Mutations in a nanobody against a bacterial four helix bundle protein

A tryptophan in a helix near the end of the target chain lay among the residues covered by the nanobody, with a phenylalanine one turn away and several lysines and an arginine around the site. The target was a bacterial four helix bundle protein, possibly one domain of a longer chain. Nothing was measured in an assay: all structures and all effects on binding were predicted by a model.

Target sequence: MIKDVTDLEIYNLALELLNPVYKLANLIPQDHRKLKYQLIDAAEKIAPIIAEGFGKKKAPREFCRFLSMALGSSDEIITHIRQVKIVSQNYQRIKAEDCDLLIEKYKILSKRINKLLSSWQRFS

Starting nanobody (VHH) sequence: EVQLVESGGGLVQPGGSLTLSCAASGSIGIIDLMAWYRQAPGKKRELVAGITYDGNTAYADSVKGRFTISRDNAKNSVYLQMNSLRAEDTAVYYCAVFSLSSGGGWHWGQGTLVTVSS

Predicted structure:
Amino acid sequence: MIKDVTDLEIYNLALELLNPVYKLANLIPQDHRKLKYQLIDAAEKIAPIIAEGFGKKKAPREFCRFLSMALGSSDEIITHIRQVKIVSQNYQRIKAEDCDLLIEKYKILSKRINKLLSSWQRFS
Amino acid sequence: EVQLVESGGGLVQPGGSLTLSCAASGSIGIIDLMAWYRQAPGKKRELVAGITYDGNTAYADSVKGRFTISRDNAKNSVYLQMNSLRAEDTAVYYCAVFSLSSGGGWHWGQGTLVTVSS
């Protein structure tokens, strides 16, 4: 069996979360367009960072470095969504409960990235 | 489906030696990390030793110099040579394997008991 990053749970989860992020971001009003693009940018970085780390897994220290960066991006997204939740207070198109749901999904992603990081740090 | 078959546990006197073995089988692909964990009664499961595909090792401080981990990548097998055994080494020892190509998770054996008693 050829080993491929597409077998890795955190990579697939990062990609699966993109559509919910795009859906939420599309509701962000024009006067908050910087928040919209920051959210999208952070979400789009995660899978490529994981893929680059996967390609370097023979060097455990390097794999851990990329996993740490992916973890940072996942945690950053949570803050961006909390900001979107604040915007929803004055903009009915954005539902606060959709923000909360997506935050919980990224918390799961962060937890799983951190678990993988912890497993590999012992070998670096 | 991944199966782990552990062997080598038993009763041994203080100062004695044992070798634990574990073979992984099934559709796991390349096994990136292999490890031995142990759990003594009333204590948390702890890492004893681990080894990467490329041979990088890690040991708990309590076993350094006494235990040696090795692996055979062709047989998907991991070994723990335990020397100078002490009563405090008494525990159930678990084989664990990690494969990025099977979702990035750990797979665990059922454990093998090691008892060190005078």

Residues were numbered sequentially along each chain, not by an antibody scheme. In the starting complex, that tryptophan, target Trp120, lay against binder Asp32 and Leu33 of CDR1 and Leu100 of CDR3. Target Phe123 met binder Leu33 and the CDR2 residues Thr52 and Ala58, while the framework residues Tyr37 and Leu47 contacted target Arg122. Each step made one mutation in the running best, initially this design.

Step 1 was I51L in CDR2, which was predicted to impair binding. Binder Ile51 had only grazed target Phe123, yet with leucine the nanobody could not be placed on the target with confidence. So faint a contact did not explain the result, although moving the side chain's branch point may have disturbed the nanobody's own packing beneath the loop. Ile51 was kept.

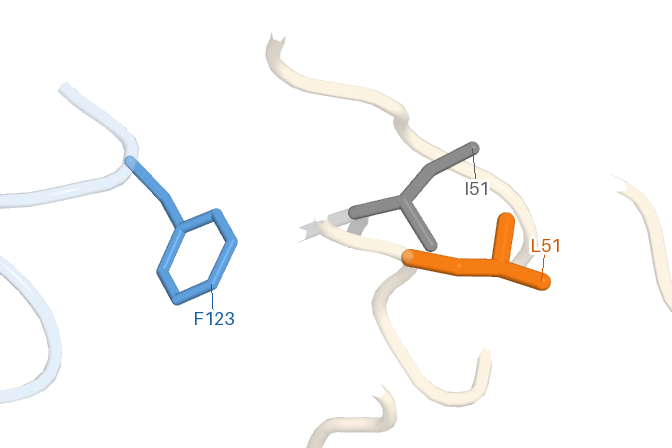
The I51L mutation near target Phe123, with the old side chain in gray, the new one in orange and the target in blue. In every panel, a dashed line is a polar contact in that particular model; the text goes by what most predictions agree on, which may be fewer bonds.

In step 2, the CDR2 mutation D54E made computed binding go up sharply. Binder Asp54 had rested against target Lys58. Glutamate kept that contact and added a salt bridge to target Lys57, which also paired with binder Asp32. Both acids carry the same charge, so the likely advantage was reach, with an extra methylene bringing the carboxylate within range of a lysine on this positively charged loop. The variant became the running best.

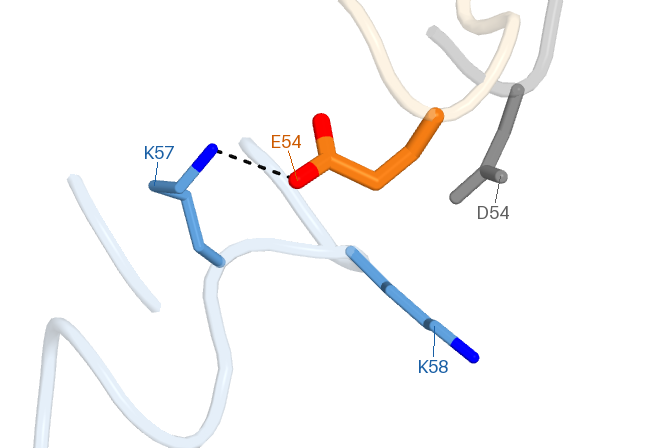
D54E with target Lys57 and Lys58.

Step 3, G104L in CDR3, left computed binding about the same. Glycine and leucine alike only brushed target Lys115, so the added hydrophobic side chain found little to cover. Elsewhere, the salt bridge between binder Asp32 and target Lys3 was lost without an evident net cost. The mutation was not carried forward.

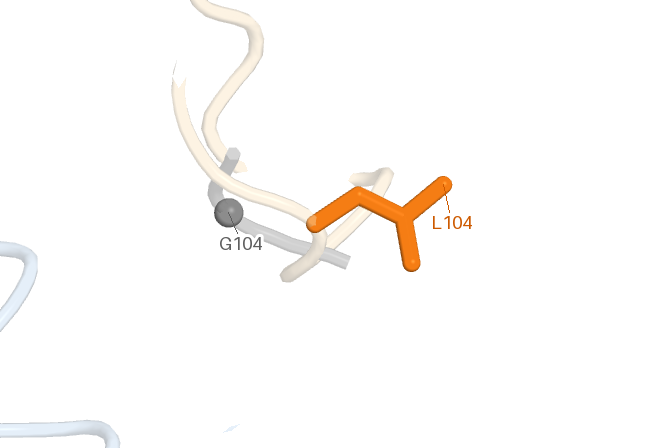
G104L, with the old binder laid onto the new pose and no target residue close enough to be drawn.

Step 4 introduced A58E in CDR2, and the variant was far less likely to bind, by the model. The methyl group of binder Ala58 had sat against target Phe123, whereas the glutamate variant gave no reliable complex. A longer, charged side chain probably fitted badly beside the ring, where it would have needed more room and might have had to shed water. Ala58 stayed.

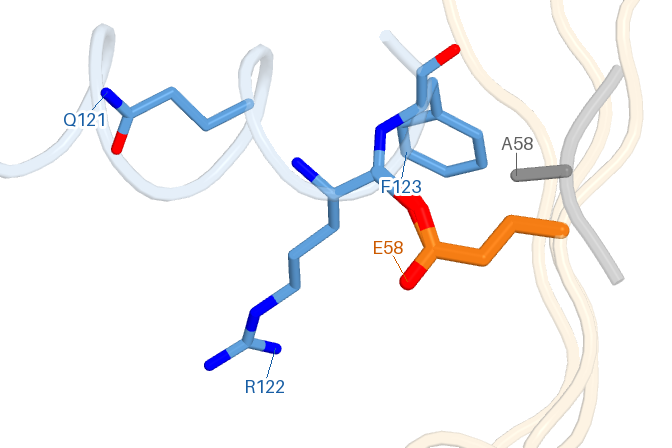
A58E with target Gln121, Arg122 and Phe123.

With L100M in CDR3, step 5 gave a nanobody predicted to bind more tightly. In the running best, binder Leu100 had contacted target Leu8, Lys57, Leu116 and Trp120. Methionine retained these and also reached target Phe63, although binder Asp32 lost its salt bridge to target Lys57. An unbranched, flexible chain may have followed this largely hydrophobic pocket more closely than forked leucine could. L100M joined D54E in the running best.

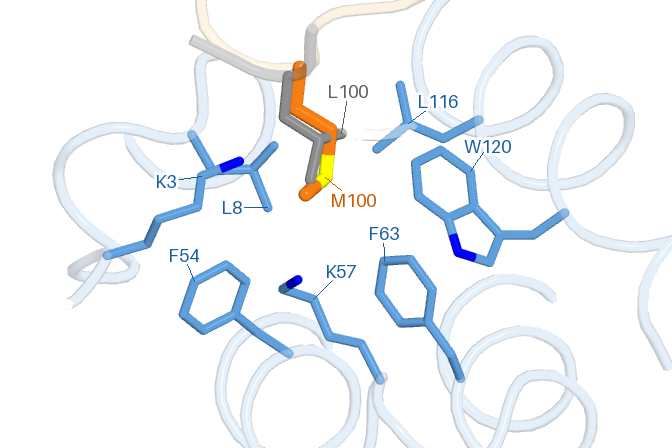
L100M among target residues including Leu8, Lys57, Phe63, Leu116 and Trp120.

Step 6 was S101R, also in CDR3, and was predicted to be tolerated, with no clear gain. Binder Ser101 had made only glancing contact with target Asp7. Arginine skimmed target Asp7 and Glu9 but formed a salt bridge with neither, while the bridge from binder Asp32 to target Lys57 returned. Merely placing a positive charge near these acids was apparently not enough. The running best kept serine.

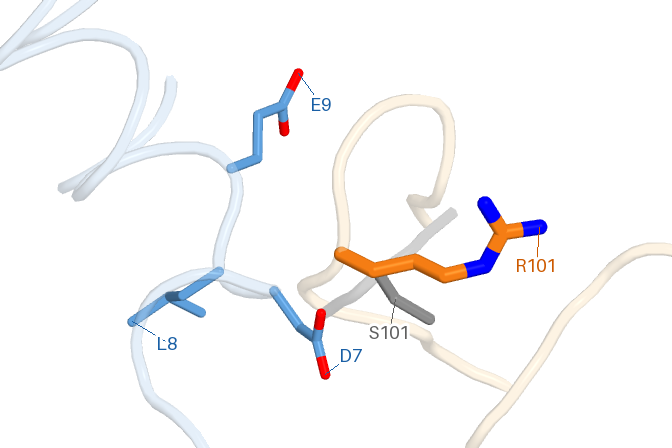
S101R with target Asp7, Leu8 and Glu9.

After step 7, F98N in CDR3, computed binding was essentially unchanged. Binder Phe98 had lain across target Lys115, Leu116, Ser119 and Trp120. The smaller, polar asparagine hardly reached Ser119, and binder Trp106 lost its hydrogen bond to that serine. The contacts did not explain why these losses cost so little. With nothing gained, Phe98 was retained.

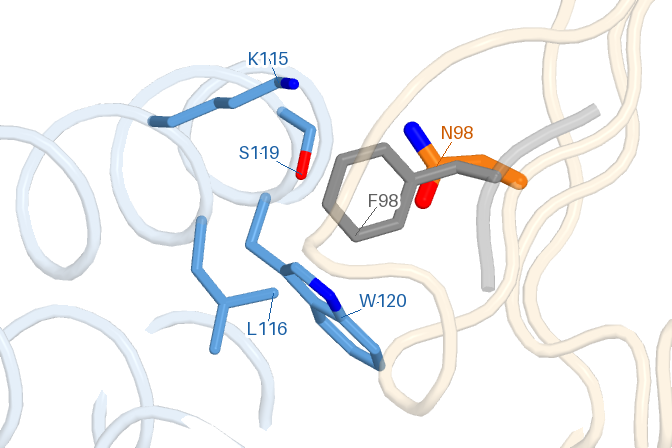
F98N with target Lys115, Leu116, Ser119 and Trp120.

Step 8 made the CDR3 mutation S101F, which was predicted to improve binding. Where serine had just touched target Asp7, phenylalanine packed against target Lys3, Asp7 and Phe54. Since arginine was also large and had brought no gain, size alone seemed an unlikely cause. More plausibly, a flat, nonpolar ring suited the surface formed by target Phe54 and the carbon portions of its charged neighbours. S101F was carried forward with D54E and L100M.

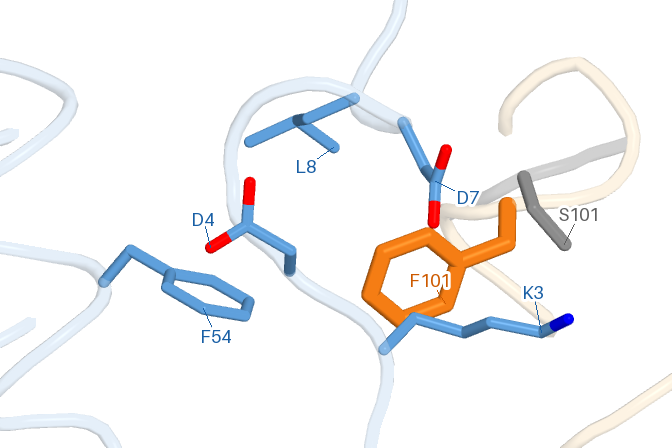
S101F with target Lys3, Asp4, Asp7, Leu8 and Phe54.

Step 9, W106G in CDR3, was predicted to be severely damaging. Binder Trp106 had both leaned on target Ser119 and hydrogen bonded to it, whereas glycine made no lasting contact. The losses spread: binder Ile30 left target Met1, binder Phe98 left target Lys115, and the salt bridge from binder Glu54 to target Lys57 broke. A new hydrogen bond from the backbone of binder Gly104 to target Ser119 did not compensate. These distant changes suggested that the tryptophan also braced CDR3 or set the angle of approach. It was kept.

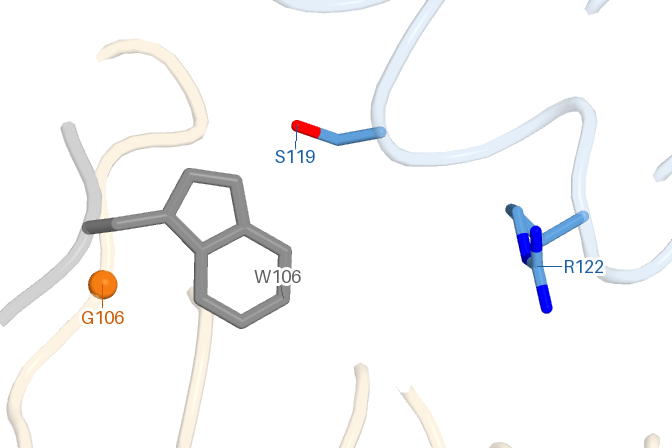
W106G with target Ser119 and Arg122.

In step 10, L33W in CDR1 gave a variant predicted to bind far more weakly. Binder Leu33 had nestled against target Ser119, Trp120 and Phe123, and with tryptophan in its place the model found no convincing arrangement of the two proteins. The indole was probably too large for the space between these neighbouring helical turns. The running best was unchanged.

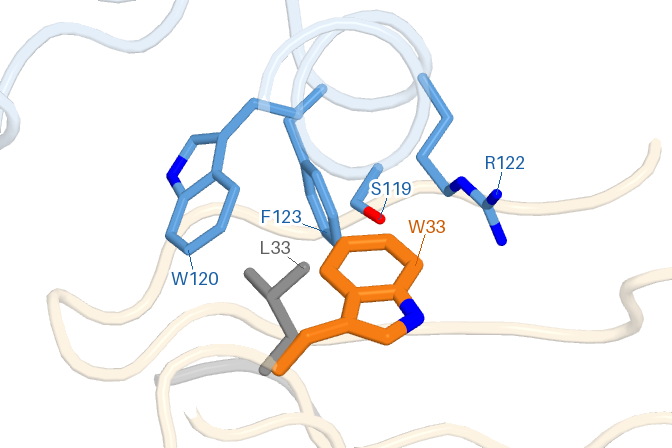
L33W, with the variant laid onto the earlier design's pose, beside target Ser119, Trp120, Arg122 and Phe123.

Step 11 was T52L in CDR2, and computed binding went down steeply. Binder Thr52 had contacted target Phe123. Leucine touched both Phe123 and Trp120, and binder Ala58 gained contact with target Arg122. However, hydrogen bonds were lost between binder Tyr37 and target Arg122, and between the backbone of binder Gly104 and target Lys115. The larger side chain may have shifted the nanobody along the helix, adding local packing at the expense of polar contacts that need precise geometry. Thr52 remained.

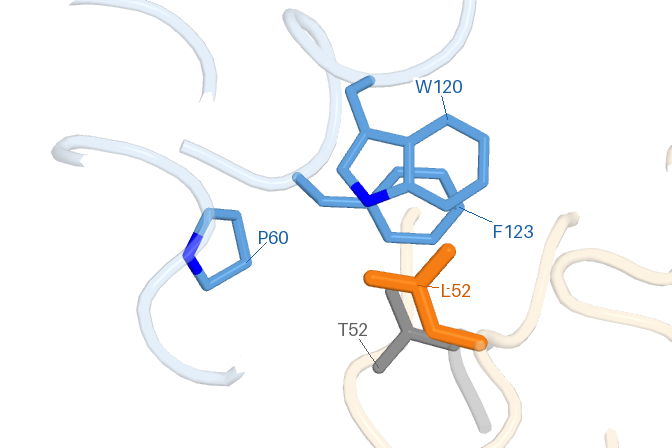
T52L with target Pro60, Trp120 and Phe123.

Step 12 brought L33Y to CDR1 and was predicted to impair binding greatly. In place of the fit of binder Leu33 against target Ser119, Trp120 and Phe123, there was no dependable structure of the complex. Taken with L33W, this suggested that a large, rigid ring was the wrong shape here, even beside aromatic target residues. Leucine was again kept.

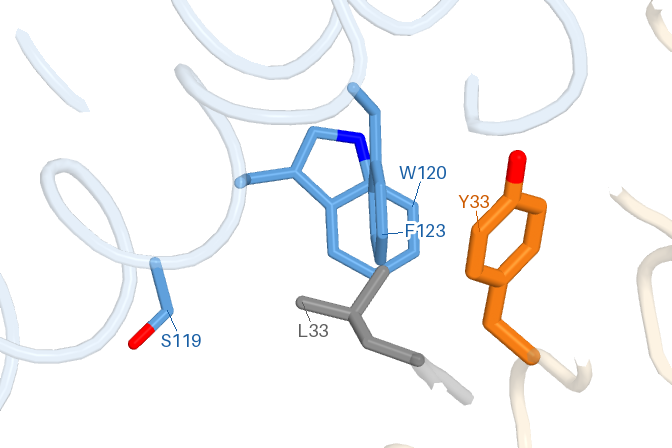
L33Y with target Ser119, Trp120 and Phe123.

Step 13 repeated G104L in CDR3, now alongside Met100 and Phe101, and computed binding held roughly level. In this running best, the backbone of binder Gly104 hydrogen bonded to target Lys115. Leucine gave up that bond and instead lay against target Arg112 and Leu116, so the polar loss and the packing gain may have cancelled. The mutation was set aside.

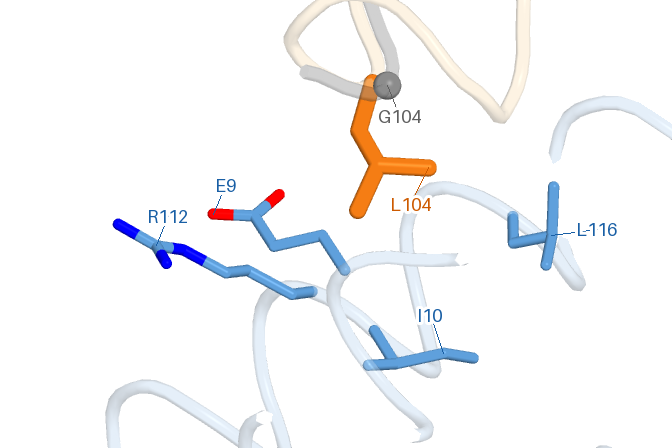
G104L with target Glu9, Ile10, Arg112 and Leu116.

Step 14, D32W in CDR1, made the nanobody much less likely to bind, by the model. Binder Asp32 had rested on target Trp120, and the position of the tryptophan variant on the target was uncertain. Because Asp32 formed no salt bridge in the running best, crowding seemed the simpler explanation, though losing a negative charge near the target's lysines may have contributed. Asp32 stayed.

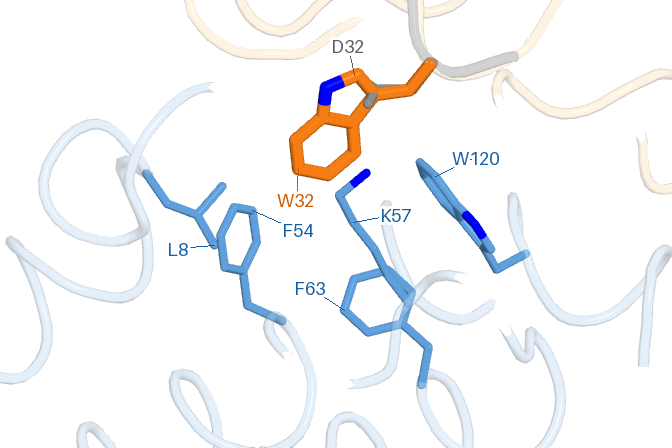
D32W, with the variant laid onto the earlier design's pose, among target Leu8, Phe54, Lys57, Phe63 and Trp120.

In step 15, G104T in CDR3 was predicted to be tolerated, leaving binding about where it was. The backbone hydrogen bond from binder Gly104 to target Lys115 gave way to faint contacts with target Glu9 and Lys115. As threonine supplied little packing in exchange, the simplest reading of all the mutations here was that this bond contributed little. Glycine was retained.

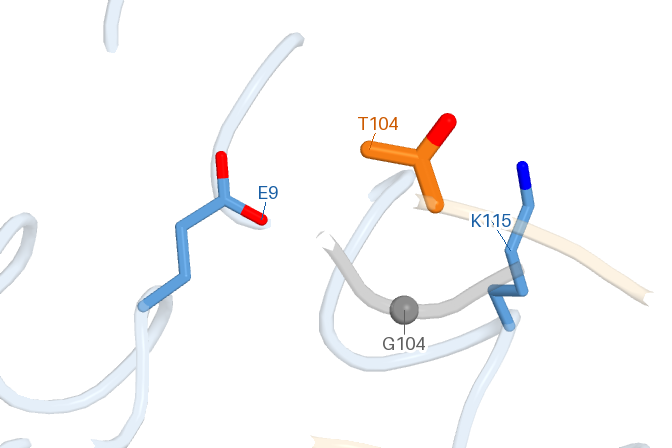
G104T with target Glu9 and Lys115.

The best design overall carried D54E, L100M and S101F. It was predicted to bind far more tightly than the start, although confidence in its modelled interface was only moderate.

Final nanobody sequence: EVQLVESGGGLVQPGGSLTLSCAASGSIGIIDLMAWYRQAPGKKRELVAGITYEGNTAYADSVKGRFTISRDNAKNSVYLQMNSLRAEDTAVYYCAVFSMFSGGGWHWGQGTLVTVSS

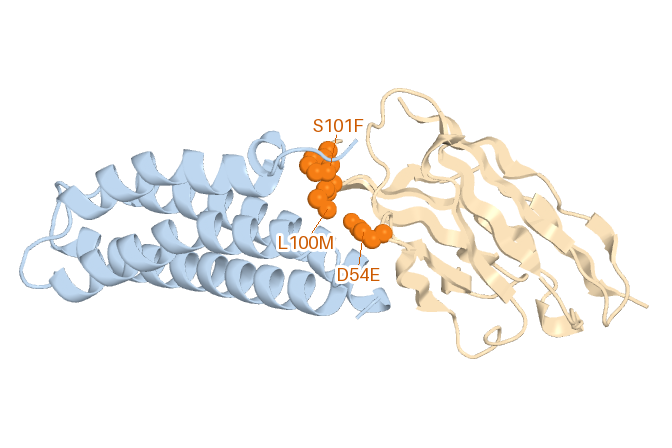
The whole final complex, with the target in pale blue, the binder in pale orange and the side chains changed by D54E, L100M and S101F as orange spheres.

Against this target, the predictions favored a close fit of modest side chains around target Trp120 and Phe123, supplied by binder Asp32, Leu33, Thr52 and Ala58. Along the same helix, they favored tryptophan at binder position 106 against target Ser119. Binder Tyr37 hydrogen bonded to target Arg122, but its contribution was never tested alone. The predicted gains came from matching the surfaces next to this helix: an acid at binder position 54 long enough to reach target Lys57, a flexible hydrophobic chain at position 100 for the pocket lined by target Leu8, Phe54, Phe63, Leu116 and Trp120, and an aromatic ring at position 101 against target Lys3, Asp7 and Phe54.

In the binder, the predictions argued against large aromatics at positions 32 and 33, leucine at 51 or 52, glutamate at 58 and removal of the side chain at 106. Positions 98 and 104 accepted the replacements tried without benefiting from them. Added bulk was favored where it seemed to fill available space, and strongly disfavored where it appeared to crowd the existing fit around target Trp120 and Phe123.